# Swapping side chains on a minibinder for the Dbp4 helicase

The target is the helicase ATP-binding domain of ATP-dependent RNA helicase Dbp4 from *Aspergillus niger*.

Target sequence: ISHALKGRDILGAAKTGSGKTLAFLIPILENLYRKQWSEHDGLGALVLSPTRELAIQIFEVLRKVGRYHTFSAGLVIGGKSLREEQERLGRMNILVCTPGRMLQHLDQTSFFETHNLQMLVLDEADRILDMGFQKTVDAIIGHLPKERQTLLFSATQTKKVSDLARLSLQDPEYV

Starting minibinder: MDKTAIELLRERGFSAERYAEHDEFIRRALAAIAIVHERRKEGEPPLTLAEYFALIDEFEAEVRRALQ

Folding the sequences together gives this model.
Amino acid sequence: ISHALKGRDILGAAKTGSGKTLAFLIPILENLYRKQWSEHDGLGALVLSPTRELAIQIFEVLRKVGRYHTFSAGLVIGGKSLREEQERLGRMNILVCTPGRMLQHLDQTSFFETHNLQMLVLDEADRILDMGFQKTVDAIIGHLPKERQTLLFSATQTKKVSDLARLSLQDPEYV
Amino acid sequence: MDKTAIELLRERGFSAERYAEHDEFIRRALAAIAIVHERRKEGEPPLTLAEYFALIDEFEAEVRRALQ
């Protein structure tokens, strides 16, 4: 039973393929639709992914169905133009990102506000931590509202994943 | 939900044939969007993820039957 749809933080085993993406997309949609989230509300959901390739895959789903959901979605993965990302950042309701570039924006893009964030998703958390992003993720979490819902998905329950869950989740439901 | 998968697709501008042309990943995302939106519109309480996945599976089966 998933209480993600009732607002609880979640620690879940990651599935592969479309089932994994839907496991967090559905809660994002439920949360934002029920709150009638609009452009004026700003960033509502942030999805951290370990790699550019996975983040692009997630984003392409959102883009391809974009006319049929009401939310603006953006991709923050790094590359050659920080400035181009900065120009788009302020209009996004949902961001899919890699940790390093996201922290860079949180530190350096002054108009980028996260005060209304409703949901944080940590996708493939074990892989994020294995790639050495622990400090980066901790710093990102430090920039975010404490009153938020957090979904953490991981294929393995390493010590690092358990430590992150203790630091980032409040009274989580294990799925 | 009272509406069929075909009715939900039609409301969002899709025929069953256009839906079926997408790969599995996109089809299931479209189904999820349709289901979540309709349930919010009807004031239905949230479901579990397992229940949503079951509804998505049923949605796909309905479309397949309609195209036979």
């Amino acid at each position: 039973i998933s209480h993600a749809l009732k607002g609880r933080d979640i620690l879940g085993a990651a599935k592969t393929g479309s089932g994994k993406t839907l496991a967090f997309l559905i809660p994002i949609l439920e949360n934002l639709y029920r709150k009638q989230w609009s452009e004026h509300d700003g960033l509502g959901a942030l999805v951290l992914s370990p790699t550019r390739e996975l983040a692009i895959q997630i984003f392409e789903v959102l883009r391809k169905v974009g006319r049929y959901h009401t939310f603006s979605a953006g991709l923050v993965i790094g590359g050659k133009s920080l400035r181009e990302e900065q120009e788009r950042l302020g209009r996004m309701n949902i961001l899919v990102c890699t940790p390093g570039r996201m922290l860079q924006h949180l530190d350096q893009t002054s108009f980028f506000e996260t005060h209304n964030l409703q949901m944080l998703v940590l996708d493939e958390a074990d892989r994020i931590l294995d790639m050495g992003f622990q400090k980066t993720v901790d710093a990102i979490i430090g920039h975010l509202p404490k009153e938020r819902q957090t979904l953490l998905f991981s294929a393995t329950q390493t010590k690092k994943v358990s430590d992150l869950a203790r630091l980032s989740l409040q009274d989580p439901e294990y799925v | 939900m009272d509406k069929t998968a075909i009715e939900l697709l039609r409301e969002r501008g899709f025929s069953a044939e256009r839906y079926a042309e997408h790969d599995e990943f996109i089809r299931r995302a479209l189904a999820a969007i349709a289901i979540v939106h309709e349930r919010r519109k009807e004031g239905e309480p949230p479901l579990t993820l397992a229940e949503y996945f079951a509804l998505i599976d049923e949605f796909e089966a309905e479309v397949r039957r309609a195209l036979q």

All structures and binding effects described here come from computation, and none has been measured.

## 1. Arg40→Val

Swapping the binder's Arg40 for Val gives a far better predicted binder, which becomes the running best. From the binder's third helix, both side chains rest against target Tyr33 and Arg34. Since the partners stay the same, charge is a plausible explanation: valine keeps the packing without bringing a positive group up to the target's own arginine.

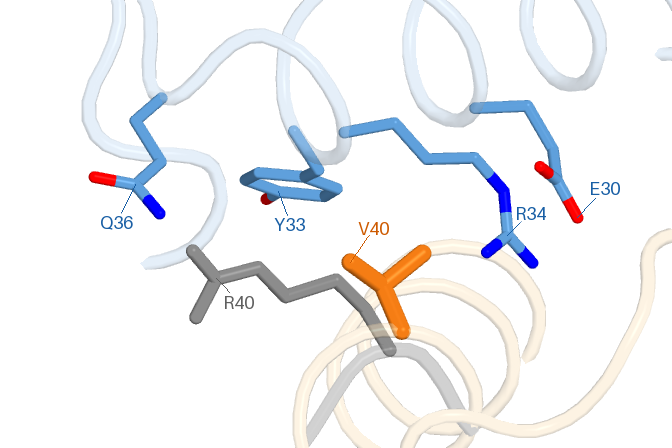
Arg40→Val, with the old side chain in gray, the new one in orange, and target Glu30, Tyr33, Arg34 and Gln36 in blue. The close-ups each come from a single predicted structure, whose polar contacts are dashed; the text follows the consensus of the predictions, so the two can differ.

## 2. Phe25→Glu

With Phe25→Glu, predicted affinity increases, and the swap joins Val40 in the running best. The phenylalanine, also in helix 3, lies against target Ser18, Thr21 and Val61, while glutamate keeps Ser18 and Val61. This partly polar patch may suit an acidic side chain better than a large aromatic ring.

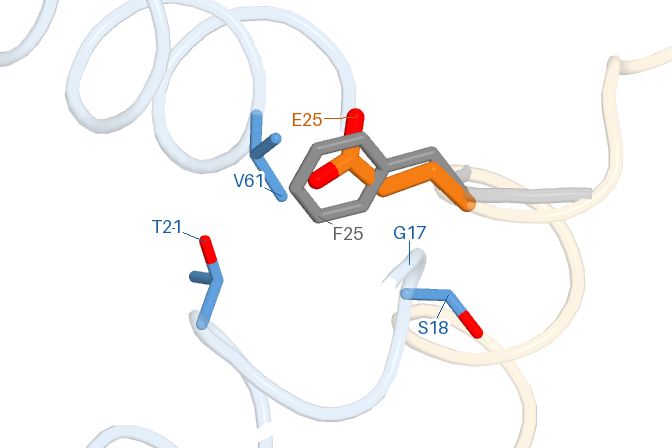
Phe25→Glu beside target Gly17, Ser18, Thr21 and Val61.

## 3. Glu25→Asp

Glu25→Asp leaves predicted affinity about the same, so Glu25 stays. The shorter aspartate only grazes target Ser18 and Val61, where glutamate makes fuller contact. That suggests polarity or charge matters more here than close packing.

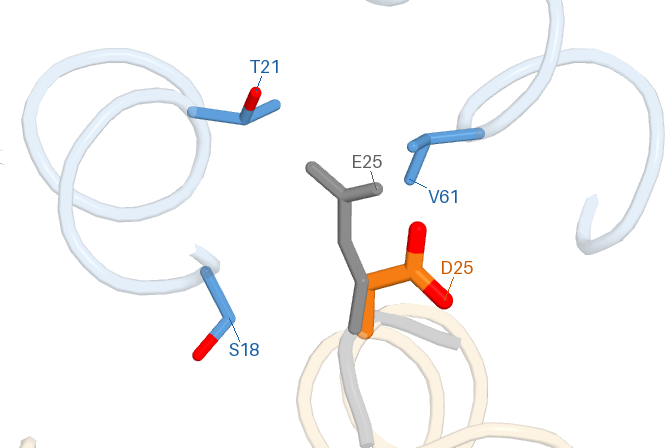
Glu25→Asp with target Ser18, Thr21 and Val61.

## 4. Arg12→Lys

The Arg12→Lys mutant is predicted to bind about as well as the running best, which keeps its arginine. In that design, Arg12 of helix 1 hardly reaches target Tyr68. Lysine preserves the charge and settles against the ring, but the closer contact brings no evident benefit.

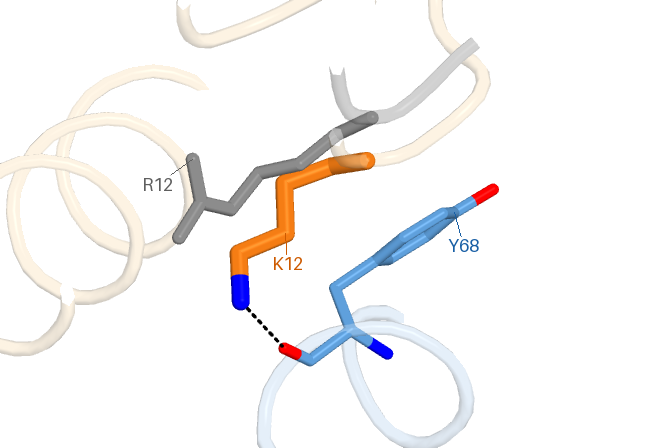
Arg12→Lys next to target Tyr68.

## 5. Tyr52→Trp

Tyr52→Trp is predicted to destabilize the complex and is dropped. From helix 4, tyrosine fits against target Leu5, Ile26 and Glu30, and hydrogen bonds to that glutamate. Tryptophan loses both the bond and the Leu5 contact, so tyrosine's shape and hydroxyl probably suit this spot better.

Other contacts shift too. Binder Glu25 and Pro45 gain hydrogen bonds to the target, but binder Val36 leaves target Leu29, and binder Arg39 approaches the like charge of target Arg34.

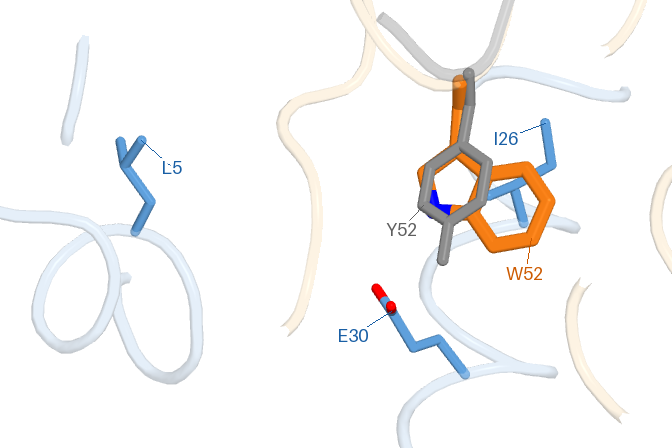
Tyr52→Trp among target Leu5, Ile26 and Glu30.

## 6. Ala32→Leu and Ala61→Arg

Together, Ala32→Leu and Ala61→Arg make a poorer predicted binder, and neither is kept. Ala32 in helix 3 touches target Ile26, and leucine extends that contact to Leu25 and Leu29. Binder position 61, in helix 4, has no lasting target contact with either side chain.

Meanwhile, binder Phe53 picks up target Ile26, but binder Leu49 loses target Ala23 and Pro27. Extra bulk at position 32 may disturb how helix 4 sits, although the effects of the swaps cannot be separated.

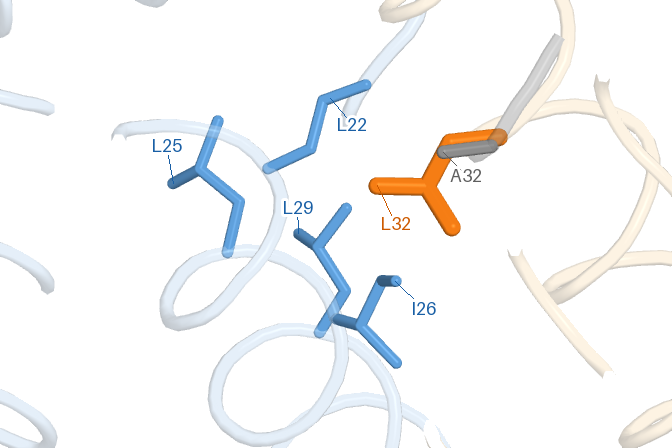
Ala32→Leu with target Leu22, Leu25, Ile26 and Leu29.

## 7. Arg12→Phe

Predicted affinity holds steady with Arg12→Phe, and the running best is unchanged. Phenylalanine leans on target Tyr68, which arginine only brushes. As with lysine, the added contact makes little difference, so this position appears tolerant of quite different chemistry.

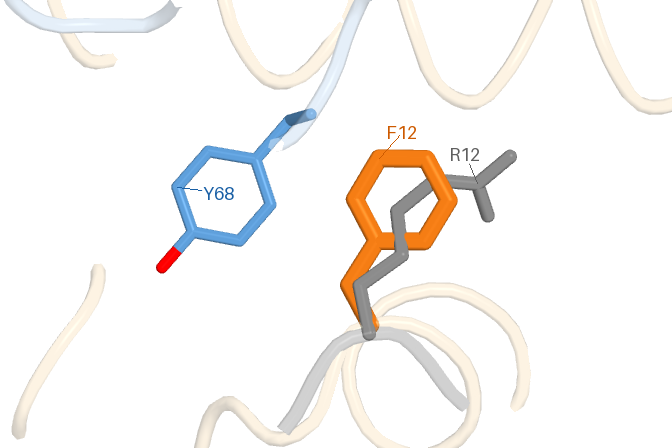
Arg12→Phe alongside target Tyr68.

## 8. Arg28→Gln and Ala32→Tyr

Predicted affinity decreases when Arg28→Gln is paired with Ala32→Tyr, so both helix 3 swaps are set aside. Arg28 hydrogen bonds to target Ser18, whereas glutamine merely skims target Leu22. Tyrosine keeps alanine's contact with target Ile26, adds Leu29, and hydrogen bonds to the backbone and side chain of Glu30.

Elsewhere, binder Val36 loses target Leu29 and Glu30, binder Leu49 loses target Ala23, and binder Arg39 nears target Arg34. Crowding at position 32 would fit both this result and the leucine mutant, but the missing Ser18 bond could also be responsible.

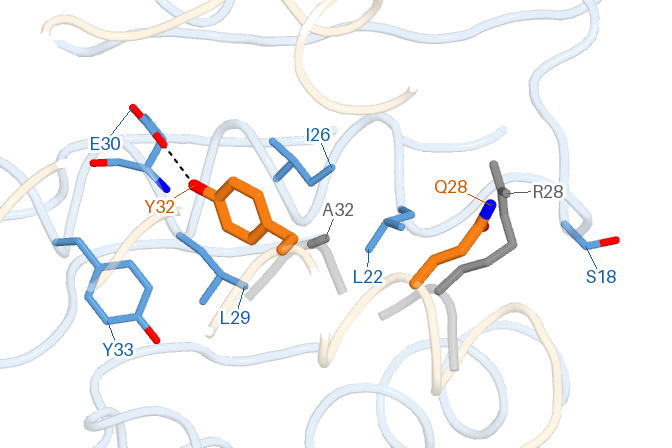
Ala32→Tyr and Arg28→Gln with target Ser18, Leu22, Ile26, Leu29, Glu30 and Tyr33.

## 9. Ile26→Val

The binder swap Ile26→Val has little effect on predicted affinity and is not carried forward. This helix 3 isoleucine meets target Val61 and Lys64, while the smaller valine reaches only Lys64. Binder Glu25 gains a hydrogen bond to target Thr21, which may compensate, or the lost contact may simply matter little.

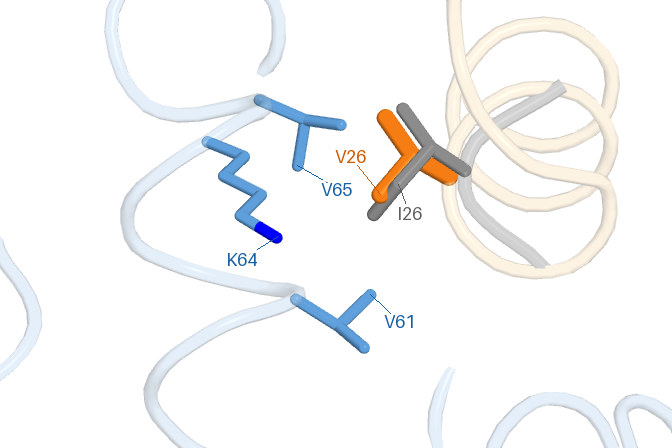
Binder Ile26→Val near target Val61, Lys64 and Val65.

## 10. Arg12→Tyr and Pro45→Trp

The mutant carrying Arg12→Tyr and Pro45→Trp is a far poorer predicted binder and is discarded. Beforehand, Arg12 makes glancing contact with target Tyr68, as does loop residue Pro45 with target Arg34. The mutant cannot be placed reliably on the target, so contacts cannot explain the result. Position 12 accepts lysine and phenylalanine, which casts suspicion on replacing the rigid loop proline with a bulky tryptophan, but that swap is not tested alone.

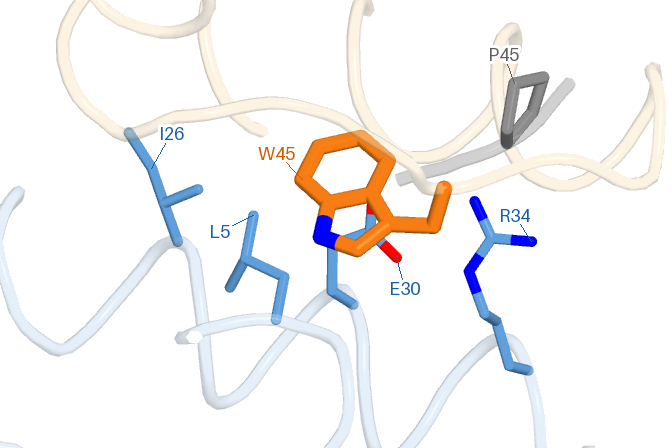
Pro45→Trp, laid onto the earlier design's pose, with target Leu5, Ile26, Glu30 and Arg34.

## 11. Leu47→Arg

Leu47→Arg is predicted to destabilize the complex greatly, so leucine stays. Neither side chain makes much direct contact from this loop: leucine brushes target Leu5 and Glu30, and arginine brushes target Ser2.

The losses appear nearby. Target Arg34 loses its hydrogen bond with the backbone of binder Glu44 and its contact with binder Pro46, while binder Tyr52 no longer packs against target Glu30. Leucine may help hold the loop in a shape that lets these neighbors engage.

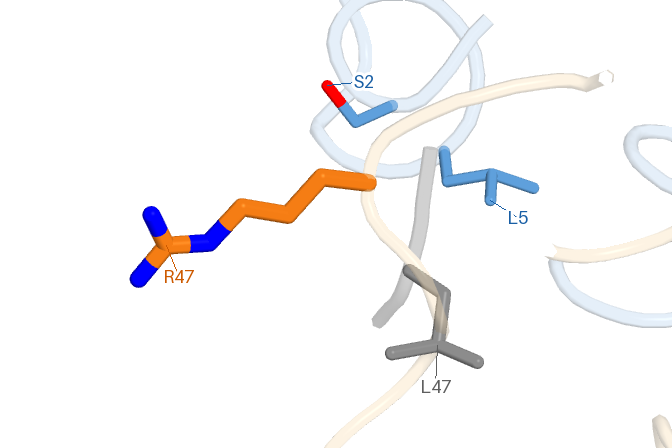
Leu47→Arg near target Ser2 and Leu5.

## 12. Phe14→Leu and Glu24→Asp

Combining Phe14→Leu with Glu24→Asp is predicted to stabilize the complex, and both enter the running best. At loop position 14, leucine rests on target Tyr68 as phenylalanine does. In helix 3, Glu24 scarcely meets target Ser18, but aspartate hydrogen bonds to it. The shorter acid may place its carboxylate better, though either swap could account for the gain.

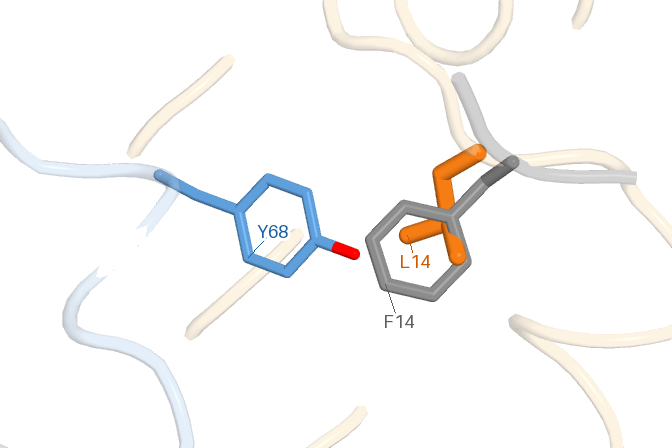
Phe14→Leu beside target Tyr68.

## 13. Ala29→Trp

Ala29→Trp yields a poorer predicted binder and is not adopted. This helix 3 alanine lightly touches target Leu22, Leu25, Val61 and Val65. Tryptophan presses against all of them, plus Thr21 and Leu62.

However, binder Arg28 loses its hydrogen bond to target Ser18 and its contact with Leu22, and binder Ile33 parts from target Tyr68. The large ring probably wedges the helix out of position, costing more than its own packing returns.

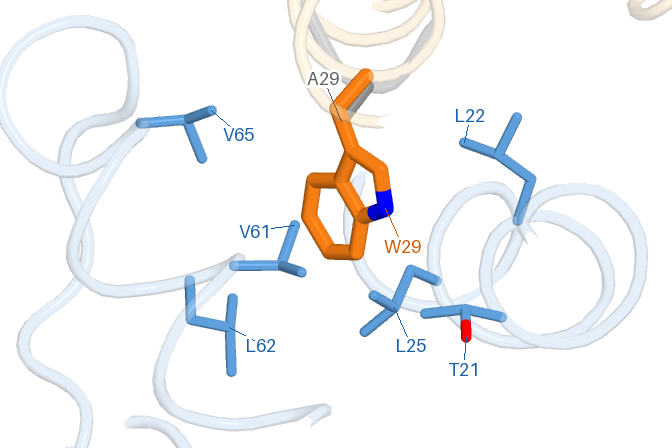
Ala29→Trp among target Thr21, Leu22, Leu25, Val61, Leu62 and Val65.

## 14. Val40→Lys and Thr48→Gln

With Val40→Lys and Thr48→Gln, predicted affinity decreases, and the running best stands. Lysine retains valine's contacts with target Tyr33 and Arg34. In the loop, threonine's faint contact with target Leu5 gives way to glutamine lying against target Ser2. Renewed repulsion from target Arg34 would agree with the advantage of valine over arginine at position 40, but Gln48 may contribute too.

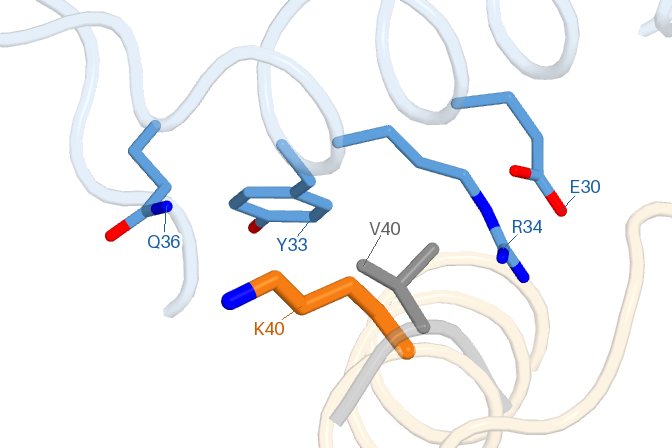
Val40→Lys with target Glu30, Tyr33, Arg34 and Gln36.

## 15. Leu30→Ile

Leu30→Ile gives a comparable predicted binder, and Leu30 is retained. Both side chains reach from helix 3 to target Val65 and Tyr68. This patch seems to accept either branching pattern in a hydrophobic residue of this size.

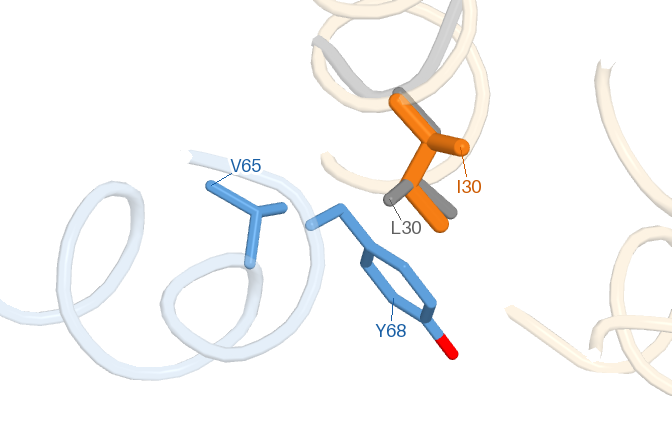
Leu30→Ile against target Val65 and Tyr68.

## The overall best design

The best design carries Phe14→Leu, Glu24→Asp, Phe25→Glu and Arg40→Val. It is a far better predicted binder than the start, and its interface is modelled with confidence.

Final sequence: MDKTAIELLRERGLSAERYAEHDDEIRRALAAIAIVHERVKEGEPPLTLAEYFALIDEFEAEVRRALQ

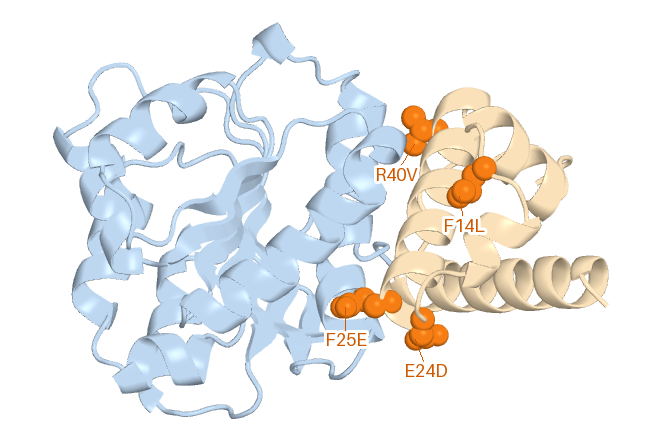
The whole final complex, with the target in pale blue, the binder in pale orange and side chains that differ from the start as orange spheres.

## What this target wants from a binder

The predictions favor a largely hydrophobic face built from helices 3 and 4. Binder Ile26, Leu30 and Ile33 cover the area around target Val65, with binder Leu14 on target Tyr68. Binder Val36, His37 and Val40 gather at target Tyr33, and binder Leu49, Tyr52 and Phe53 meet target Ile26. At position 52, tyrosine, with its hydrogen bond to target Glu30, is preferred to tryptophan.

Near target Ser18, the favored side chains are polar: binder Asp24 and Arg28 supply hydrogen bonds, and either acid serves at position 25. Beside target Arg34, the predictions favor a small, uncharged residue such as valine at position 40 over a positive one.

They also argue against bulk at binder Ala29, and probably at Ala32, where new contacts come at the expense of existing ones. Loop residue Leu47, and possibly Pro45, is best preserved despite little direct contact. There is more freedom at binder position 12, and conservative hydrophobic swaps at binder positions 26 and 30 leave predicted affinity about where it is.